Student: The target is a DUF2478 domain-containing protein from a Spirochaetota bacterium, possibly just one domain of it. Its site spans strands, loops and helices, mixing basic and nonpolar side chains.

The target sequence is: MVYLISGKRDEGKTTKLKQLSEDQKKAFGFIAEKIHDCGRVTTYNLVNINNQETCVLARLASLPLQEGWGEDFTHGPFRFSYSGFKWARNLLSAAIEAGGKVFFIDELGKLELNGKGHSDLIKEALKTGMNLYISIRDVNVEDAVKTFGIGDYTIIEVD

The starting minibinder, of 63 residues, is: MKSAAELFRQSIEAYGGDASDEELRNALVEAIIRAGDPRWKEIEKRVDYFSSVDIEEEIEKLQ

Tutor: The structures here are computed, so every effect on binding is a prediction rather than a measurement.

Student: What does p.Glu30Ala + p.Asp48Trp do to the binder?

Tutor: It ranks lower than the start, which stays the running best. The mutations remove acids from helices 2 and 3, but neither design has a reliable placement on the target, so contacts cannot explain the difference.

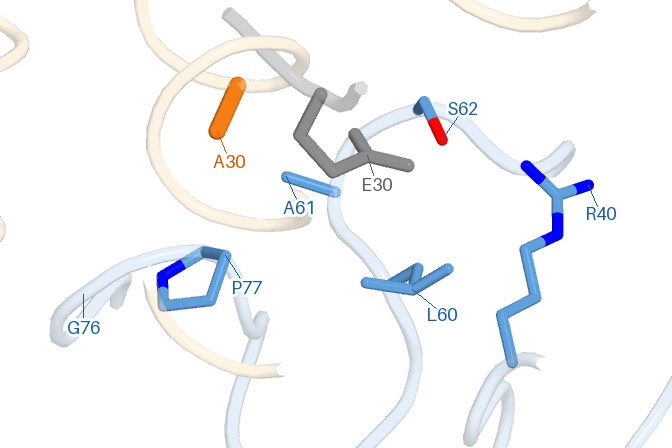
Binder p.Glu30Ala near target Arg40, Leu60 and Ser62, with the old side chain gray, the new one orange and target residues blue. These views use one predicted model apiece and draw its polar contacts as dashes; some don't hold up in repeat predictions, and the text doesn't count them.

Student: What about p.Phe8Tyr + p.Asp48Val?

Tutor: This step is predicted to improve binding and becomes the running best. The binder now takes a defined position, though neither its Tyr8 in helix 1 nor its Val48 in helix 3 steadily touches the target. The benefit may be indirect, and neither mutation can take sole credit.

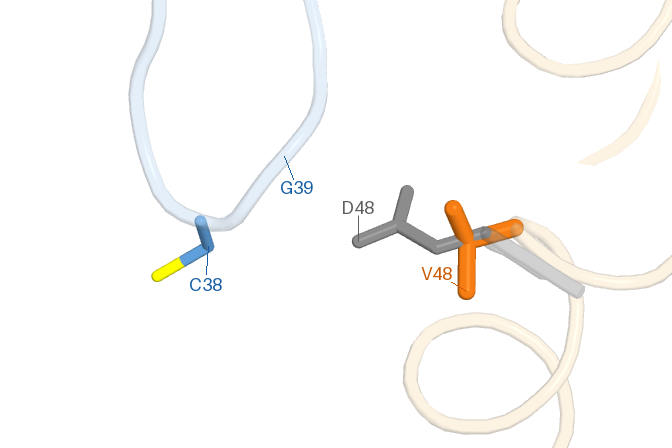
Binder p.Asp48Val near target Cys38 and Gly39.

Student: And p.Ser11Gly + p.Ala19Gly?

Tutor: The pair underperforms in silico. Binder Ser11 in helix 1 rests against target Gly76, while the binder's loop residue Ala19 grazes target Arg9. With glycines the placement becomes uncertain, perhaps because they loosen the backbone.

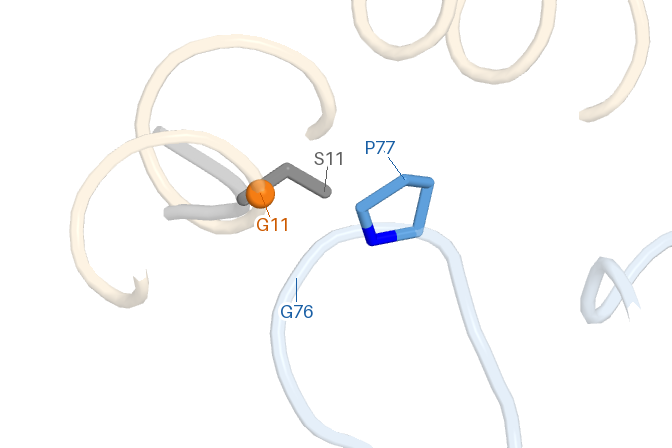
Binder p.Ser11Gly near target Gly76 and Pro77.

Student: How does p.Asn26Asp + p.Glu30Asp fare?

Tutor: It ranks far lower. In binder helix 2, Asn26 hydrogen-bonds to target Arg40 and the Val41 backbone, and touches Leu60. Binder Glu30 forms a salt bridge with target Arg40, hydrogen-bonds to Ser62, and lies against Leu60 and Pro77. Aspartate lacks asparagine's hydrogen-bond donor and glutamate's reach, which may explain why no clear binding mode remains.

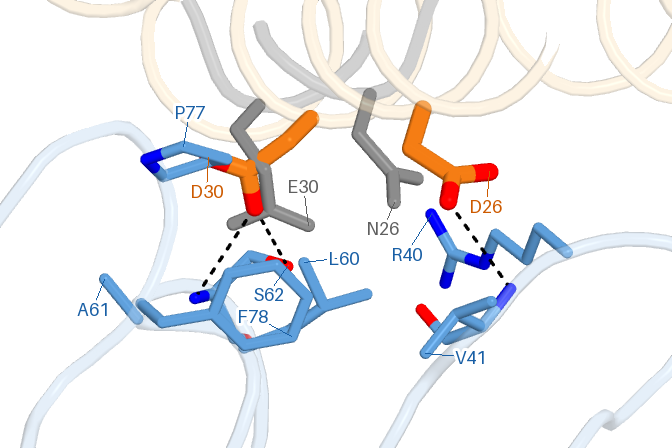
Binder p.Asn26Asp + p.Glu30Asp near target Arg40, Val41 and Ser62.

Student: What happens with p.Glu30Ser + p.Glu44Met?

Tutor: Binding is predicted to weaken greatly. Binder Glu30 and Glu44, the latter in helix 3, both pair with the charge of target Arg40. Neutral replacements cannot form those salt bridges, a plausible reason the complex becomes ill-defined.

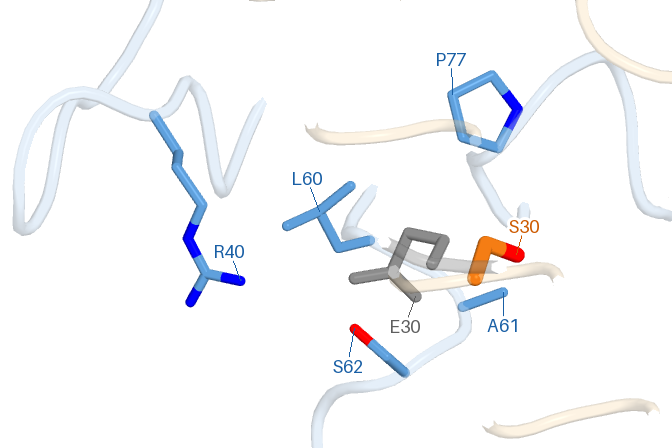
Binder p.Glu30Ser near target Arg40, Leu60 and Ser62.

Student: And p.Tyr15Phe + p.Asn26Gln?

Tutor: That step underperforms badly in silico, with no dependable placement. Binder Tyr15 in helix 1 leans on target Pro77, and phenylalanine keeps the ring but drops the hydroxyl. Glutamine keeps the amide of binder Asn26 but may overshoot its partners. Either change could be responsible.

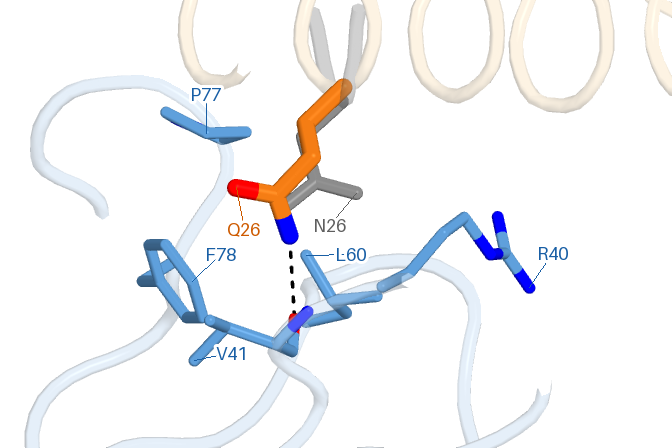
Binder p.Asn26Gln near target Arg40, Val41 and Leu60.

Student: What about p.Ala14Gln + p.Asn26Asp?

Tutor: It is predicted to impair binding severely, and the binder's position is unresolved. Binder Ala14 in helix 1 sits against target His75, where glutamine may be too large. Aspartate again removes the donor at binder position 26.

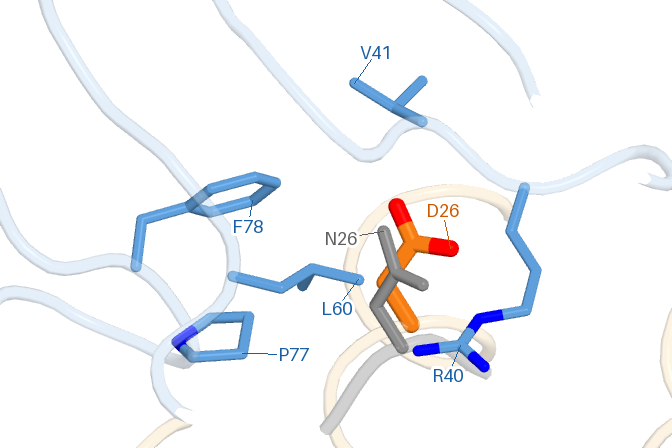
Binder p.Asn26Asp near target Arg40, Val41 and Leu60.

Student: How does p.Ser11His + p.Glu44Gln compare?

Tutor: It outperforms the running best in silico, so both mutations carry forward. Binder His11 keeps the contact with target Gly76 and also reaches Pro77. Binder Gln44 gives up the salt bridge and only brushes target Arg40. The ring's added packing may outweigh that loss, though the effects are not separated.

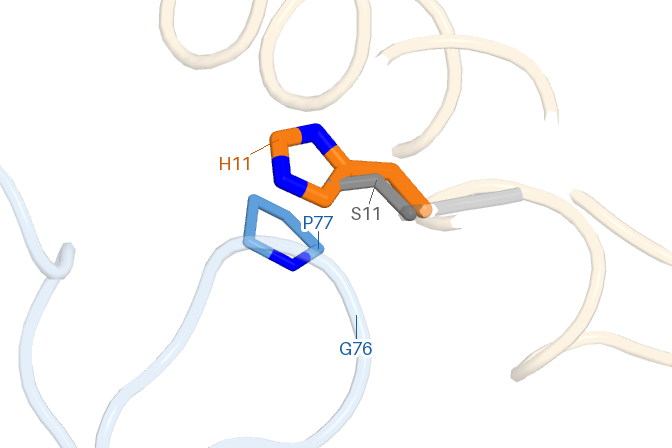
Binder p.Ser11His near target Gly76 and Pro77.

Student: And p.Arg25Val + p.Ile32Leu?

Tutor: This step is predicted to strengthen binding greatly and becomes the running best. In binder helix 2, Arg25 has no lasting target contact, whereas Val25 nestles against target Arg40. Removing a positive charge beside that arginine may also ease repulsion. Binder position 32 makes no steady contact before or after.

Elsewhere, binder Gln44 gains a hydrogen bond to the target's Cys38 backbone and binder Val47 meets target Gly39, while binder Glu30 loses its bond to the target's Ser62 backbone.

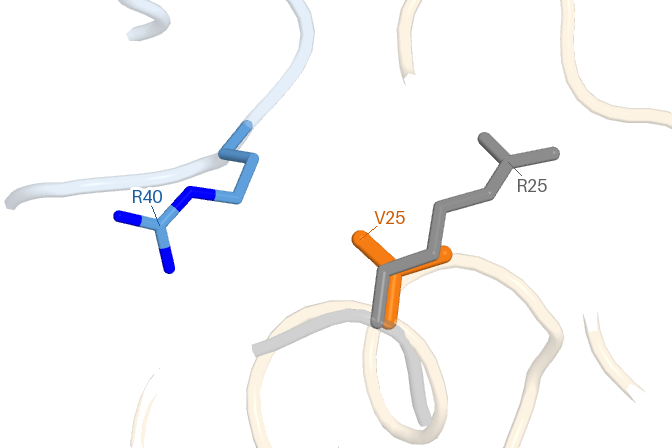
Binder p.Arg25Val near target Arg40.

Student: What does p.Asn26Val + p.Ala27Val do?

Tutor: It ranks much lower. Binder Val26 touches target Val41, Pro77 and Phe78, and binder Val27 presses on Pro77, which alanine only skims. But the hydrogen bonds of binder Asn26 vanish, binder Val25 leaves target Arg40, and binder Gln44 touches target Cys38 without its hydrogen bond. Nonpolar contact apparently cannot replace that network.

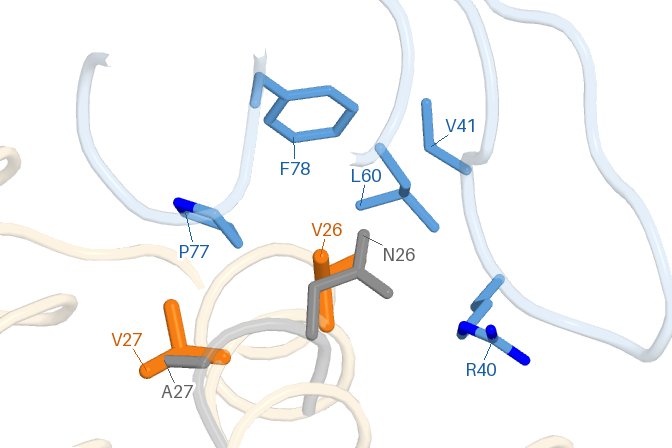
Binder p.Asn26Val + p.Ala27Val near target Val41, Pro77 and Phe78.

Student: And p.Glu22Trp + p.Glu30Tyr?

Tutor: Predicted binding weakens sharply, leaving no convincing arrangement. Binder Glu22 in helix 2 forms a salt bridge with target Lys34, hydrogen-bonds to His36 and touches Val41. Bulky aromatics here and at binder position 30 remove complementary charges and may crowd the interface.

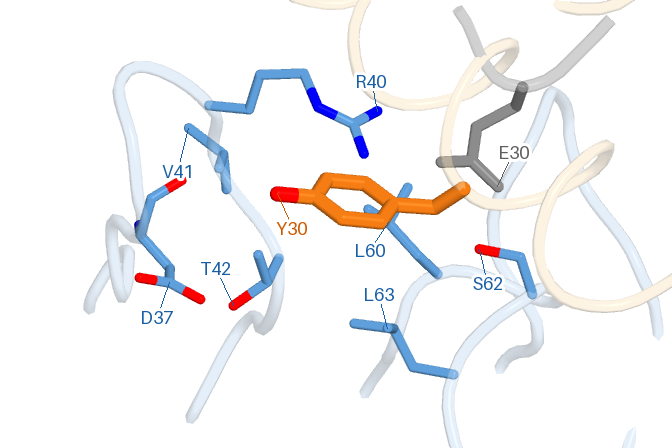
Binder p.Glu30Tyr, overlaid on the earlier design's pose, near target Arg40, Leu60 and Ser62.

Student: What about p.Asp18Tyr + p.Asn26Phe?

Tutor: The variant ranks far below the running best and cannot be placed reliably. The binder's loop residue Asp18 holds target Arg137 through a salt bridge and a backbone hydrogen bond. Tyrosine lacks that charge, and phenylalanine lacks the amide of binder Asn26, so both may contribute.

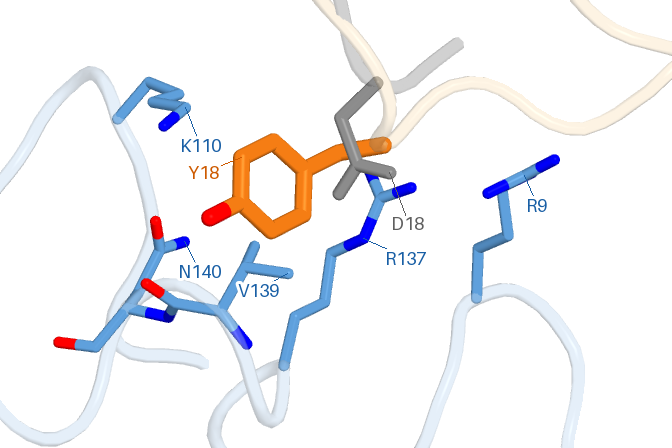
Binder p.Asp18Tyr, overlaid on the earlier design's pose, near target Lys110, Arg137 and Val139.

Student: How does p.Tyr15Gly + p.Ala27Gly fare?

Tutor: In silico it underperforms by a wide margin. Both original binder side chains meet target Pro77, the alanine only lightly. Glycine removes them and tends to destabilize helices, which could explain the uncertain placement.

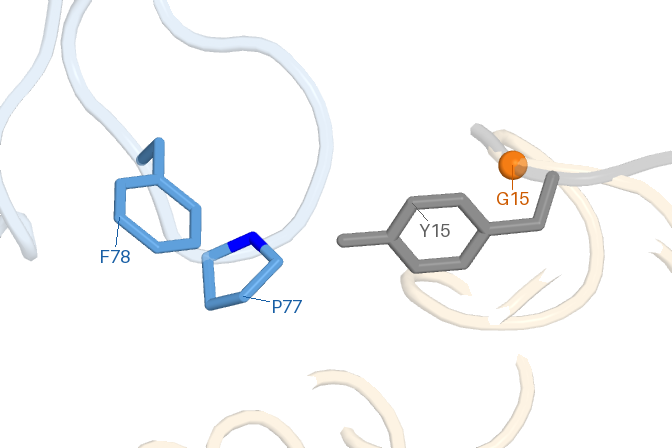
Binder p.Tyr15Gly, overlaid on the earlier design's pose, near target Pro77 and Phe78.

Student: And p.Tyr15Pro + p.Ala19Tyr?

Tutor: This pair is predicted to impair binding heavily, with no settled binding mode. Proline removes the aromatic ring facing target Pro77 and may distort binder helix 1. Tyrosine may not fit the binder loop where alanine just reaches target Arg9.

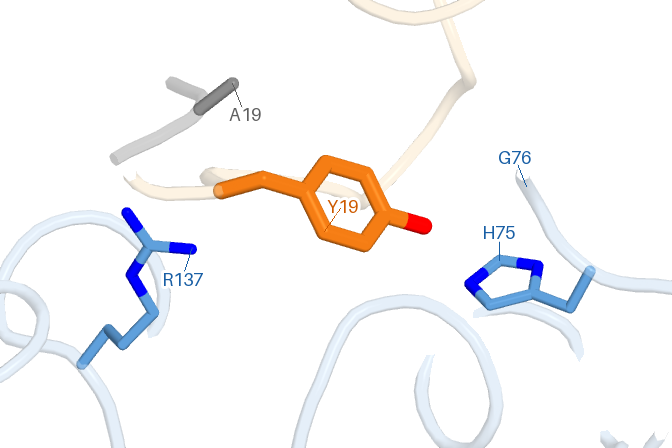
Binder p.Ala19Tyr, overlaid on the earlier design's pose, near target His75, Gly76 and Arg137.

Student: What happens with p.His11Arg + p.Ser20Pro?

Tutor: It ranks much lower, and the placement is doubtful. Binder His11 lies against target Gly76 and Pro77, and binder Ser20 against target Arg9. Arginine adds positive charge near an already basic site, while proline may force the binder's loop into an unsuitable shape.

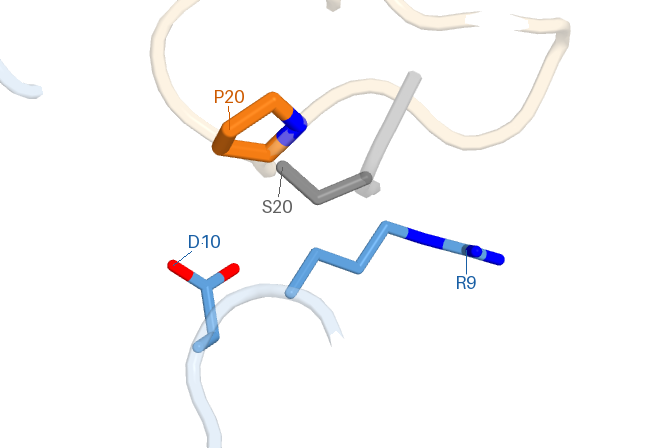
Binder p.Ser20Pro, overlaid on the earlier design's pose, near target Arg9 and Asp10.

Student: And p.Glu22Asp + p.Glu30Arg?

Tutor: The step is predicted to weaken binding greatly, leaving the complex unresolved. The shorter binder Asp22 may struggle to reach target Lys34 and His36. Binder Arg30 reverses the charge that pairs with target Arg40, probably causing repulsion.

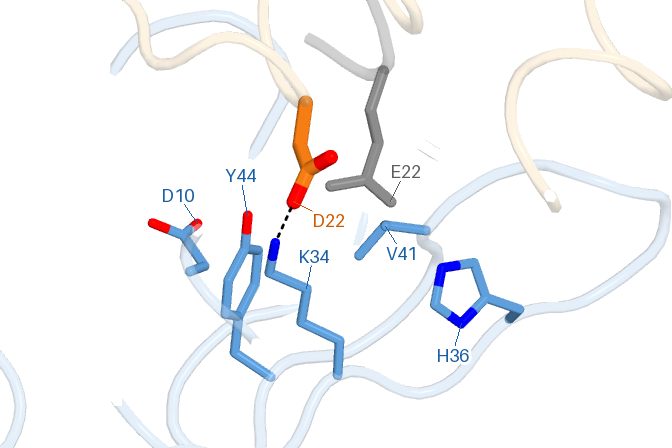
Binder p.Glu22Asp near target Lys34, His36 and Val41.

Student: What about p.Tyr15Trp + p.Asp18Tyr?

Tutor: It underperforms severely in silico, without a trustworthy placement. Tryptophan may be too bulky where binder Tyr15 meets target Pro77, and replacing binder Asp18 again removes its salt bridge to target Arg137.

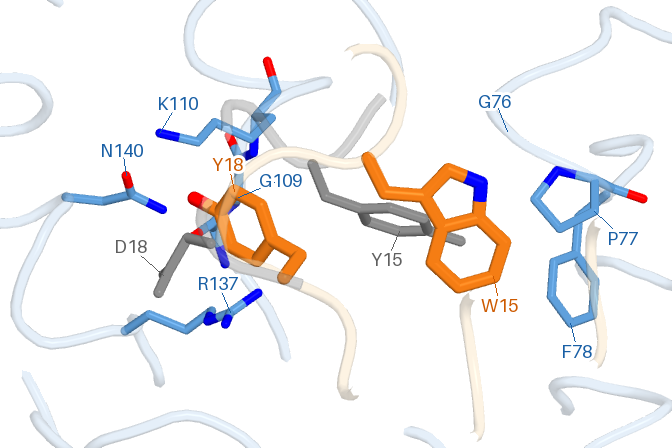
Binder p.Tyr15Trp + p.Asp18Tyr, overlaid on the earlier design's pose, near target Pro77, Lys110 and Arg137.

Student: Which design is best overall?

Tutor: The one carrying p.Phe8Tyr + p.Ser11His + p.Arg25Val + p.Ile32Leu + p.Glu44Gln + p.Asp48Val. It ranks far higher than the start, and its interface is predicted with confidence.

Its sequence is: MKSAAELYRQHIEAYGGDASDEELVNALVEALIRAGDPRWKEIQKRVVYFSSVDIEEEIEKLQ

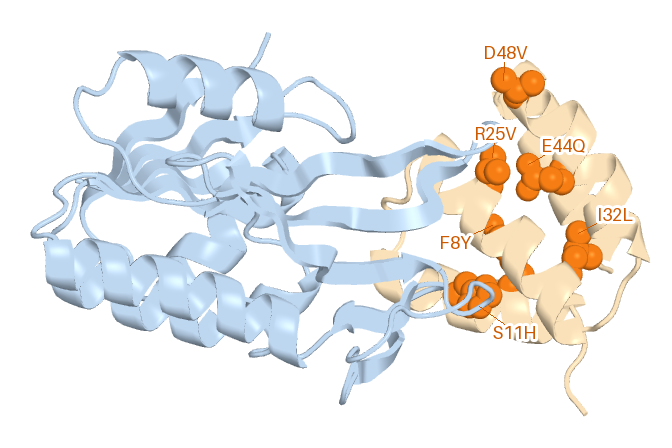
The final complex, with the target pale blue, the binder pale orange and side chains that differ from the start as orange spheres.

Student: So what does this target want from a binder?

Tutor: The predictions favor acids facing its basic residues: binder Asp18 and Glu23 at target Arg137, binder Glu22 at target Lys34, and binder Glu30 at target Arg40. They also favor a short amide at binder position 26, bonding to target Arg40 and the Val41 backbone.

Around these, the favored design sets binder Val25, Val29, Val47 and Val48 against the target's Gly39 and Arg40 stretch, with neutral binder Gln44 hydrogen-bonding to target Cys38 and Arg40. Binder rings at positions 11 and 15 and the small Ala14 cover target His75 to Pro77.

The predictions argue against shortening or reversing the acids at binder positions 22 and 30, replacing its Asp18 or Asn26, and introducing glycine, proline or extra aromatic bulk around its Tyr15 and the following loop. Because the mutations come in pairs, each preference at a single position remains an inference.